A phenylalanine on a helix, surrounded by acidic side chains, distinguished the site addressed on this target, a 2Fe-2S ferredoxin from Nitrospirota. The binder was a nanobody, numbered sequentially along its chain.

Target sequence: MSMPHVTFLHSQGRSGSVPRNTTLLDAAKELGFPLNHDCGGNASCTTCRVEVQSGGEHLSEIDFEEQDLLDREALSEPWHRLGCQAKVLGDVIVKVPETKWAAPTTEKSEAQGVDIR

Starting nanobody: QVQLVESGGGLVQAGGSLRLSCAASGSDDDMRYAGWYRQAPGKQREVVATSRDGRPPEYADSVKGRFTISRDNDKNTVDLQMNNLKPEDTADYYCRALFLLPGGLYANYWGQGTQVTVSS

Here is the predicted structure of the unmutated complex.
Amino acid sequence: MSMPHVTFLHSQGRSGSVPRNTTLLDAAKELGFPLNHDCGGNASCTTCRVEVQSGGEHLSEIDFEEQDLLDREALSEPWHRLGCQAKVLGDVIVKVPETKWAAPTTEKSEAQGVDIR
Amino acid sequence: QVQLVESGGGLVQAGGSLRLSCAASGSDDDMRYAGWYRQAPGKQREVVATSRDGRPPEYADSVKGRFTISRDNDKNTVDLQMNNLKPEDTADYYCRALFLLPGGLYANYWGQGTQVTVSS
């Protein structure tokens, strides 16, 4: 069985194969792409969010708790997923939001230590 | 465009029953999750009951044994049967649904709410 292929679209993006049931966050770590995860992957923030471009049917099903977090941040569009919650079950392409000059004003942008744009 | 419309709210004496109904319109897509939430004055909205395909319904502890959620996929409805109502159940009740769209995407909708008042 071939492993799912994950593509992270970003100016510093990566792609590669990961085991089934790997979260997008863990997949990013394995591929060397530093997806933001301010809450440590505990589903209490939206900094690990991604935008599904294709293969969304190959991600684990969203639940109300994940959707509630997205709604709190006004991220209600259907293509939003939290990278710490979505598990990869097949090939998928996700877009990672680029960092902007004015957007991050917190220590966390520096604490990442890697450009996630 | 999906609309969720609640009905069945009203005034009822403690110990009584009401049946809330939520009808979804305007979608050919698959309703994967449906749920009922409530919000009492001055309190945060809380989950009451949820129904997910392939799983047993889940309920808030405060309503277990008294409330039953059910779905009718042919009519695209989700109902909440509320028995043995207590004054503490007084709240605005909101229907919520997640629809599966093509490409594995999810659309989230809320109804506008229906008021339930339980008098002692």
């Amino acid at each position: 069985m071939s492993m799912p292929h994950v593509t992270f679209l970003h100016s510093q993006g990566r792609s590669g194969s990961v085991p089934r049931n790997t979260t997008l966050l863990d997949a990013a770590k394995e591929l060397g792409f530093p997806l933001n995860h301010d809450c440590g992957g505990n589903a209490s923030c939206t900094t690990c969010r991604v935008e599904v471009q294709s293969g969304g049917e190959h991600l684990s099903e969203i639940d109300f708790e994940e959707q509630d977090l997205l709604d709190r941040e006004a991220l209600s569009e259907p293509w939003h997923r939290l990278g710490c919650q979505a598990k990869v079950l097949g090939d998928v392409i996700v877009k990672v939001p680029e960092t902007k000059w004015a957007a991050p004003t917190t220590e966390k942008s520096e604490a990442q230590g890697v450009d996630i744009r | 465009q999906v609309q969720l419309v609640e009905s069945g709210g009203g005034l009822v004496q403690a110990g009584g029953s009401l049946r809330l109904s939520c009808a979804a319109s305007g979608s050919d897509d698959d309703m994967r999750y449906a749920g009922w939430y409530r919000q009492a004055p001055g309190k945060q909205r809380e989950v009451v009951a949820t129904s997910r395909d392939g799983r047993p319904p889940e309920y808030a502890d405060s309503v277990k044994g008294r409330f039953t959620i059910s779905r009718d996929n042919d009519k695209n409805t989700v109902d909440l049967q509320m028995n043995n109502l207590k004054p503490e159940d007084t709240a605005d009740y909101y229907c919520r649904a997640l629809f599966l769209l093509p490409g594995g995407l999810y659309a989230n909708y809320w109804g506008q709410g229906t008021q339930v008042t339980v008098s002692s």

Nothing was measured in the laboratory: all structures were predicted, and each effect was judged from the computed interface. Every mutant was made from, and compared with, the baseline, meaning the best nanobody up to that point.

## Mutant 1: R55K

Binder R55, in CDR2, had no stable contact with the target. Replacing it with lysine was predicted to be neutral, and the baseline was kept. K55 also formed no lasting contact, as might be expected when one flexible cation replaces another outside the interface.

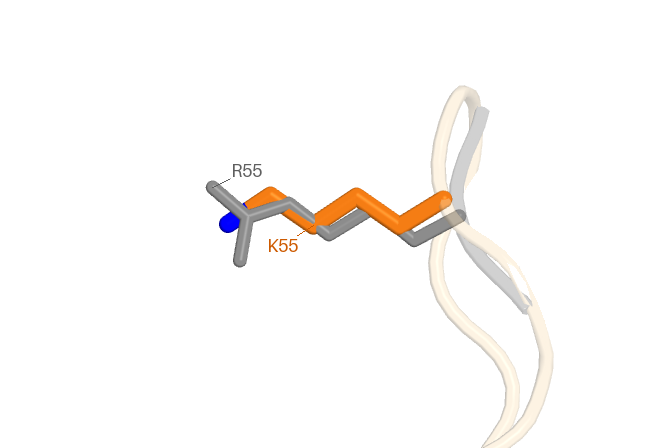
R55K, with no target residue near enough to draw; close-ups show old side chains in gray, new ones in orange and target residues in blue. Throughout, dashed lines are the polar contacts of just the one model drawn; the description keeps to bonds found in a majority of the models.

## Mutant 2: N108D

N108, in CDR3, lay against target Q67 and hydrogen-bonded to target D71. Predicted affinity fell sharply with aspartate there, and the mutation was dropped. The mutant could not be placed reliably on the target. Aspartate has nearly the shape of asparagine, so repulsion between its carboxylate and D71 was the likely cause.

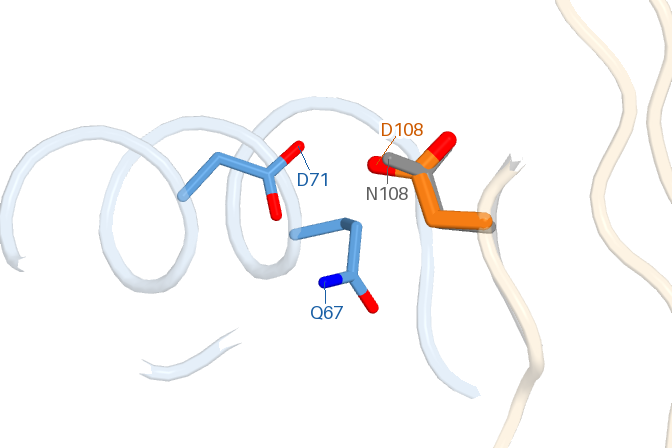
N108D overlaid on the baseline pose, with target Q67 and D71.

## Mutant 3: L98G, G103D, L105M

In CDR3, L98 rested on target F64 and Q67, G103 made backbone hydrogen bonds with target G56 and E57, and L105 contacted target V52, P78 and W79. The mutant scored far below the baseline and was discarded. No credible complex emerged. Loss of the leucine surface at 98, an acid beside E57 and a more flexible side chain at 105 could each have contributed.

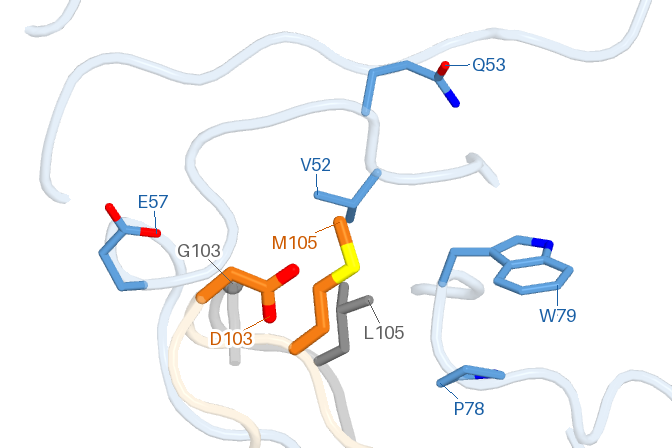
L105M and G103D, with target V52, Q53, E57, P78 and W79.

## Mutant 4: R32I, Y33F, Y106D

In CDR1, R32 formed a salt bridge with target E61, and Y33 lay on target D63 and F64. Y106, in CDR3, covered target E61 and I62 and bonded to P78 backbone to backbone. The combination was strongly disfavored by the calculation and was not retained. Its binding mode was uncertain. Y106D was a plausible culprit, since it replaced an aromatic ring with a negative charge near E61, but it was not tested alone.

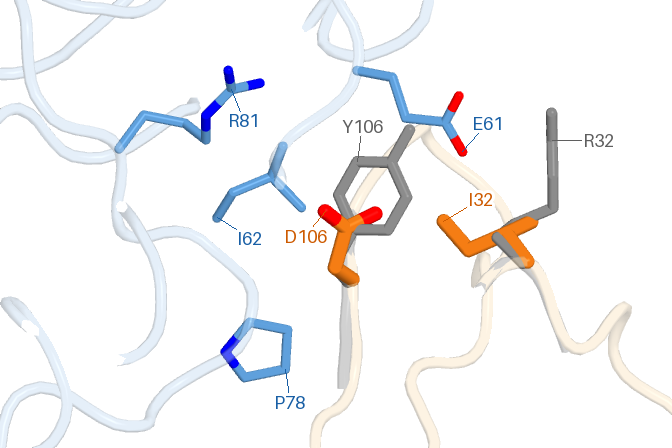
Y106D and R32I overlaid on the baseline pose, with target E61, I62, P78 and R81.

## Mutant 5: R96H, L101N, G103S

Binder R96 contacted target F64 and paired with D68 and D71, L101 rested on target P78, and the G103 backbone bonded to target G56 and E57. These CDR3 mutations were predicted to impair binding severely, so the baseline stood. No dependable pose was found. Histidine is shorter than arginine and mostly uncharged, asparagine suits a proline ring less than leucine does, and serine restricts the backbone more than glycine; their shares could not be separated.

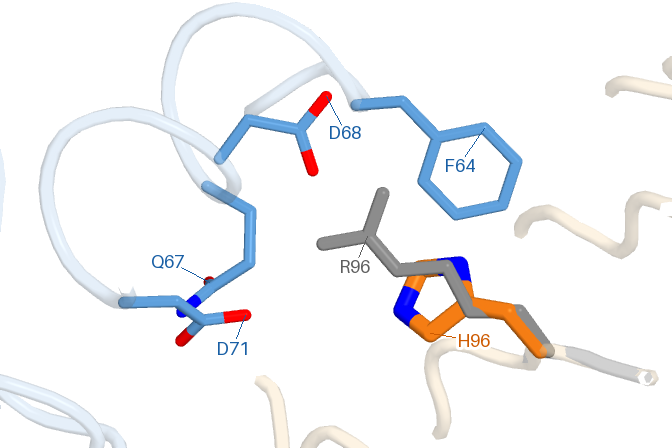
R96H overlaid on the baseline pose, with target F64, Q67, D68 and D71.

## Mutant 6: R32N, Y106W, N108S

The residues replaced were R32, paired with target E61; Y106, contacting target E61, I62 and P78; and N108, contacting target Q67 and D71. The mutant scored about level with the baseline and was not adopted. N32 lost the salt bridge and S108 kept only Q67, while W106 preserved the tyrosine's contacts. Binder Y33 gained a hydrogen bond to the target F64 backbone, and binder Y37 gained one to target D68. These gains may have offset the losses. The tolerance of serine also suggested that N108D had suffered from its charge more than from a missing hydrogen bond.

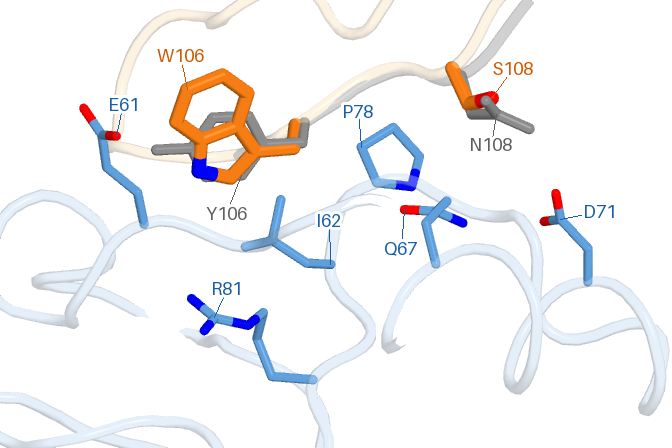
Y106W and N108S, with target E61, I62, Q67, D71, P78 and R81.

## Mutant 7: L101F

Binder L101 sat against the ring of target P78. Phenylalanine was predicted to be highly deleterious and was rejected. The complex could no longer be modelled with confidence. Both residues are hydrophobic, so the larger, rigid ring may have fitted poorly against P78 or altered the CDR3 conformation.

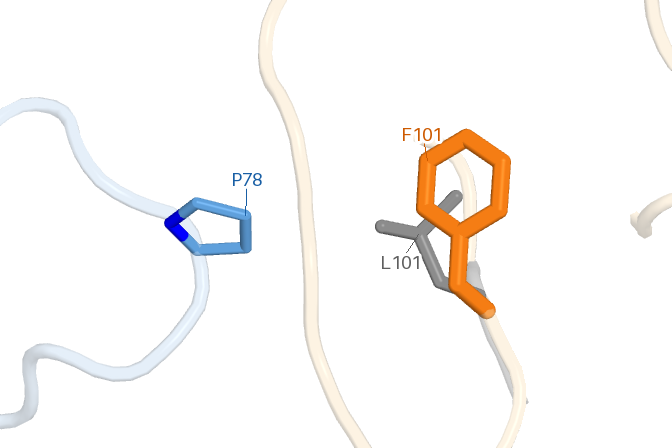
L101F, with target P78.

## Mutant 8: L101M, G104V, Y106W

Binder L101 contacted target P78, G104 grazed target G56 and E57, and Y106 engaged target E61, I62 and P78. Predicted affinity dropped steeply, leaving the baseline in place. The mutant had no well-defined pose. Because W106 had been accommodated in mutant 6, suspicion fell on the other mutations, particularly the branched valine in a glycine-rich stretch of loop.

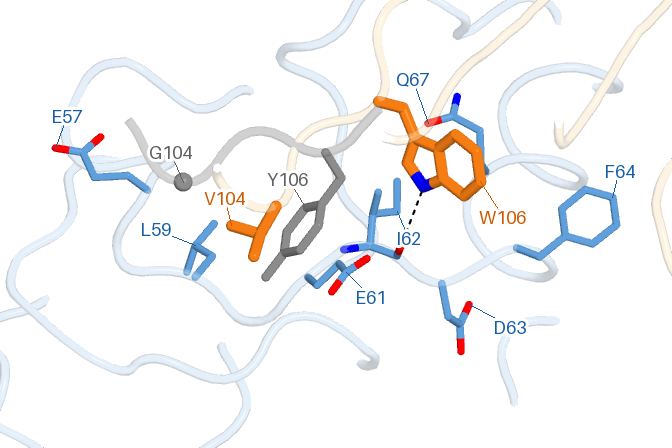
Y106W and G104V, with target E57, L59, E61, I62, D63, F64 and Q67.

## Mutant 9: R52Q

R52, in CDR2, made only glancing contact with target E61 and D63. Glutamine was predicted to improve binding, and this mutant became the baseline. Q52 hydrogen-bonded to the backbone of target F64, although binder R96 lost its salt bridge to target D71. A shorter amide able to reach the backbone apparently served better than a cation that was near acids without pairing with them.

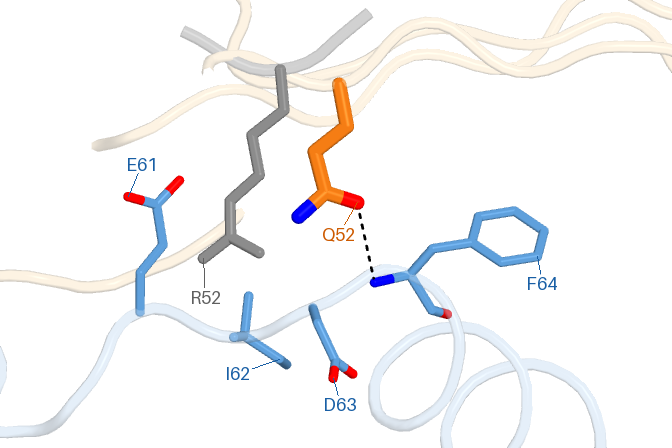
R52Q, with target E61, I62, D63 and F64.

## Mutant 10: L100R

L100, in CDR3, had no persistent partner on the target. With arginine there, predicted affinity was essentially unchanged, and the baseline was kept. R100 only brushed target E61, and binder Q52 added packing against target F64. The new charge probably remained too exposed to solvent to matter.

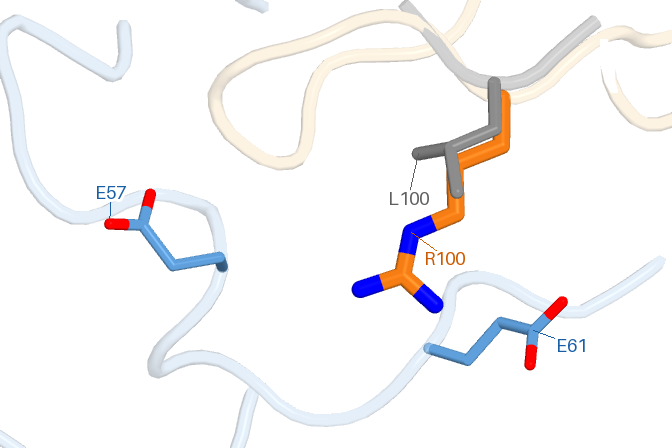
L100R, with target E57 and E61.

## Mutant 11: D30S, Q52R, A107P

Binder D30, in CDR1, had no regular target contact, Q52 bonded to the target F64 backbone, and A107, in CDR3, lightly touched target P78. The calculation heavily disfavored this mutant, which was set aside. No trustworthy pose was obtained. Restoring R52 undid the preceding gain, but the starting nanobody had docked with that arginine, so the contacts did not explain so large a loss.

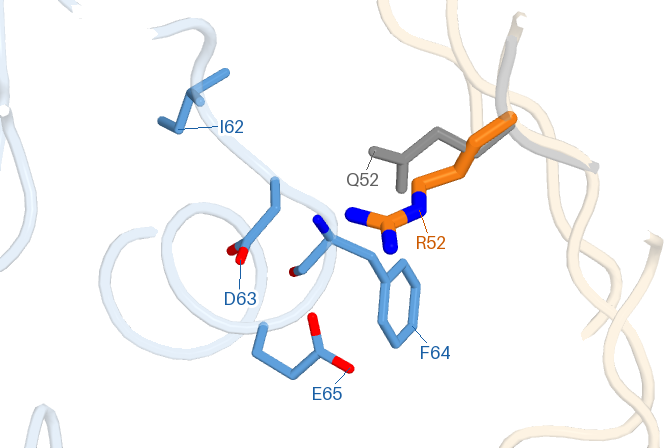
Q52R overlaid on the baseline pose, with target I62, D63, F64 and E65.

## Mutant 12: R32K

Binder R32 was salt-bridged to target E61. Lysine was predicted to be neutral and was not carried forward. K32 kept the bridge, suggesting that either cation could serve. Binder Q52 gained packing on target F64, and binder Y106 exchanged its contact with target E61 for a hydrogen bond to the I62 backbone.

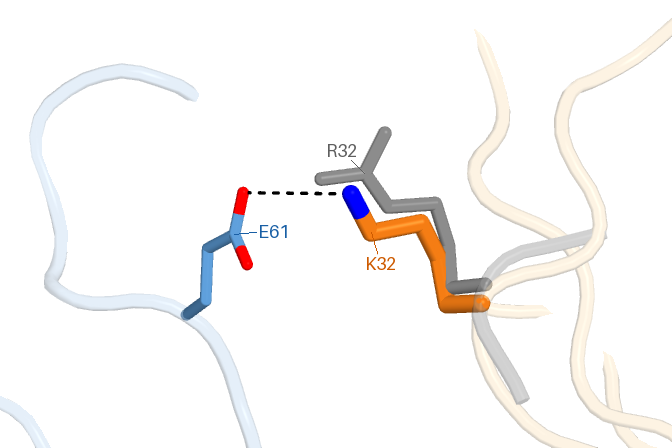
R32K, with target E61.

## Mutant 13: G104N

Binder G104 lay just within reach of target G56 and E57. The asparagine mutant scored far below the baseline, which was retained. Its placement on the target was unreliable. As may also have happened with valine in mutant 8, a side chain here probably crowded the target loop or prevented a backbone conformation that glycine allowed.

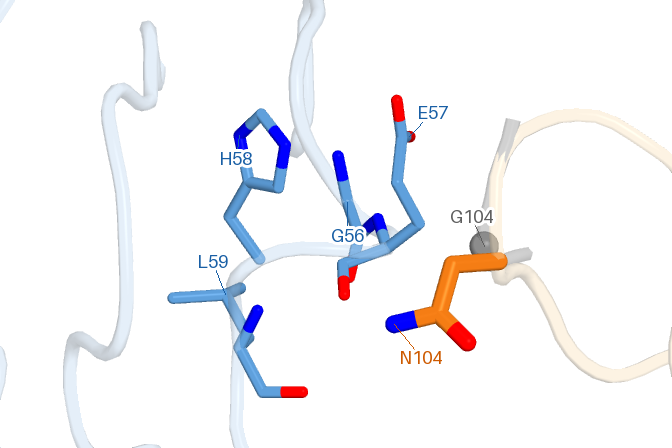
G104N overlaid on the baseline pose, with target G56, E57, H58 and L59.

## Mutant 14: D28I, Y33I, L100R

Binder Y33 now rested on target F64 and Q67, whereas D28 and L100 had no consistent contacts. Predicted affinity rose, and all three mutations entered the baseline. I33 packed against target I62, D63 and F64, while I28 and R100 stayed unengaged. Binder R32 added packing on target E61, Q52 a hydrogen bond to E61, and R96 packing on Q67. L100R alone had been neutral, so a closer fit of the compact I33 was a reasonable explanation, though removing an acid at 28 could also have helped.

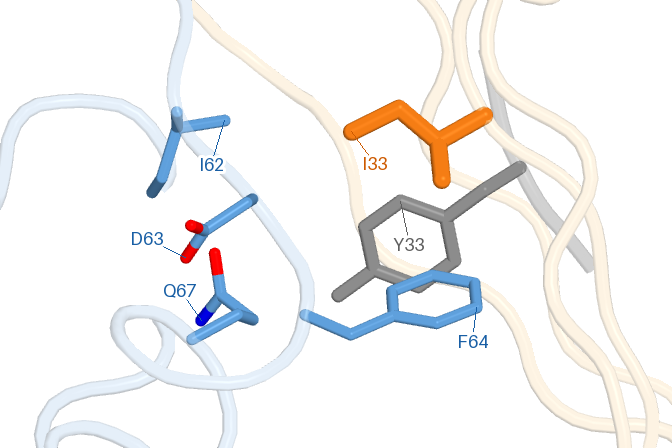
Y33I, with target I62, D63, F64 and Q67.

## Mutant 15: D53S, L98I, N108S

D53, in CDR2, made no sustained contact; L98 lay on target F64 and Q67; and N108 contacted target Q67 and D71. Together the mutations were predicted to be beneficial and were carried forward. I98 extended its packing to target I62, S53 grazed target E61, and S108 kept Q67 without the bond to D71. Broader hydrophobic contact and less negative charge near E61 may both have contributed, but neither was isolated.

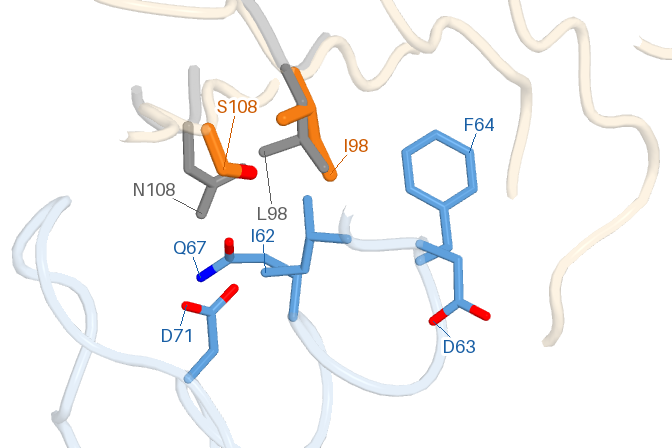
L98I and N108S, with target I62, D63, F64, Q67 and D71.

## Mutant 16: T50A, E58D, A107P

In CDR2, T50 contacted target F64 and E58 had no steady partner; nor, in this baseline, did A107 of CDR3. The mutant scored above the baseline and replaced it. A50 still met F64, P107 packed on target P78, and D58 lay near the like charge of target E65. Binder R32 gained a salt bridge to target D63, plus packing and a backbone hydrogen bond at I62. The binder lost Y37 packing on D68, the Q52 bond to E61 and R96 packing on F64.

Alanine may have given F64 room, and proline may have stiffened CDR3. Since A107P also appeared in mutant 11, any benefit from it was either context-dependent or masked there.

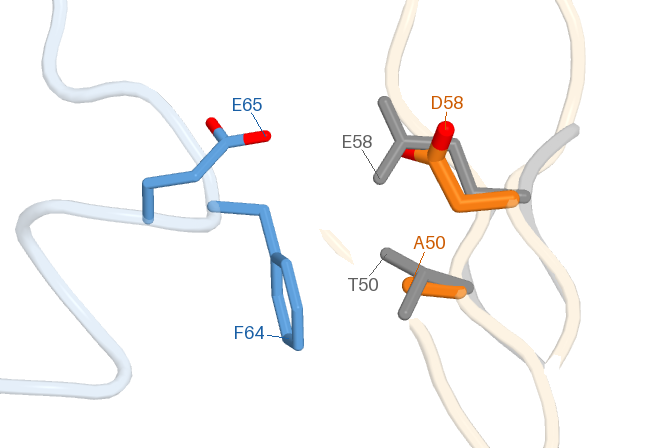
T50A and E58D, with target F64 and E65, the earlier binder overlaid on the new pose.

## Mutant 17: I33F, G103R, G104S

Binder I33 lay against target D63 and F64, G103 shared a backbone hydrogen bond with target G56, and G104 skimmed target G56 and E57. The mutations were predicted to impair binding greatly and were discarded. No convincing pose remained. Losing both glycines was the likelier cause, given the G104N result, although phenylalanine may also have crowded F64.

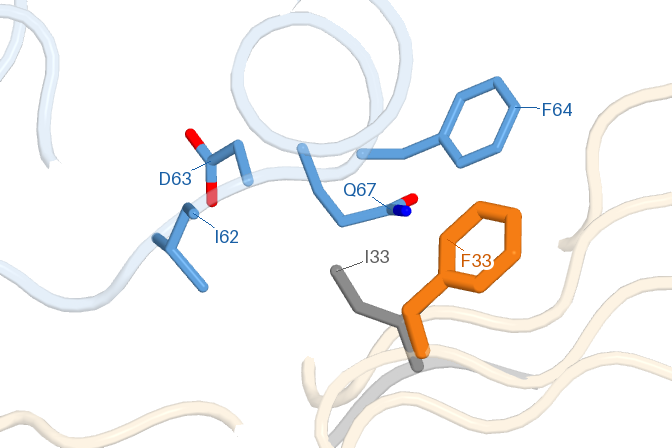
I33F overlaid on the baseline pose, with target I62, D63, F64 and Q67.

## Final design and site preferences

Mutant 16 was the best design overall, scoring far above the starting nanobody with a confidently predicted interface. It carried D28I, Y33I, T50A, R52Q, D53S, E58D, L98I, L100R, A107P and N108S.

Final sequence: QVQLVESGGGLVQAGGSLRLSCAASGSIDDMRIAGWYRQAPGKQREVVAASQSGRPPDYADSVKGRFTISRDNDKNTVDLQMNNLKPEDTADYYCRAIFRLPGGLYPSYWGQGTQVTVSS

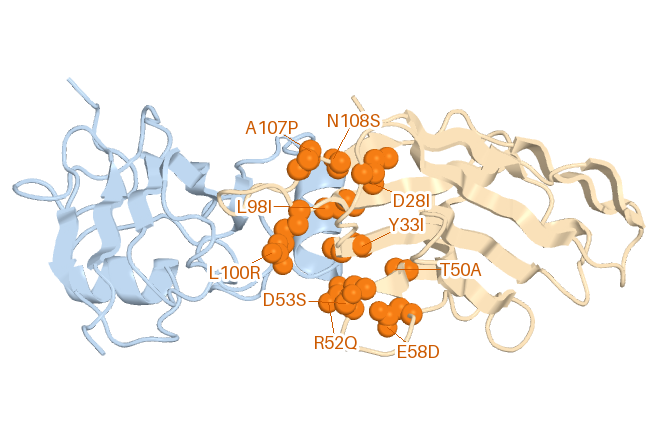
The final complex, with the target in pale blue, the binder in pale orange and side chains differing from the start as orange spheres.

The predictions favored surrounding target F64 with mostly compact, nonpolar side chains: binder I33, V47 and A50, together with Y37. Glutamine at binder 52 bonded to the F64 backbone and was the only substitution predicted to help on its own. Nearby, binder I98 covered target Q67. A second hydrophobic patch, target V52, P78 and W79, took binder L105, with P107 on P78 and an aromatic residue at 106 against target I62.

The acidic rim was met by cations in the final model: binder R32 paired with target E61 and D63, R100 with E61, R55 with E65, and R96 with D71. Positive charge was not rewarded automatically, however, as L100R alone was neutral and glutamine outscored arginine at 52.

The calculations favored keeping glycine at binder 104 and probably at 103, whose backbone bonded to target G56, though 103 was never changed alone. They argued against phenylalanine in place of leucine at binder 101 and against an acid at 108, facing target D71.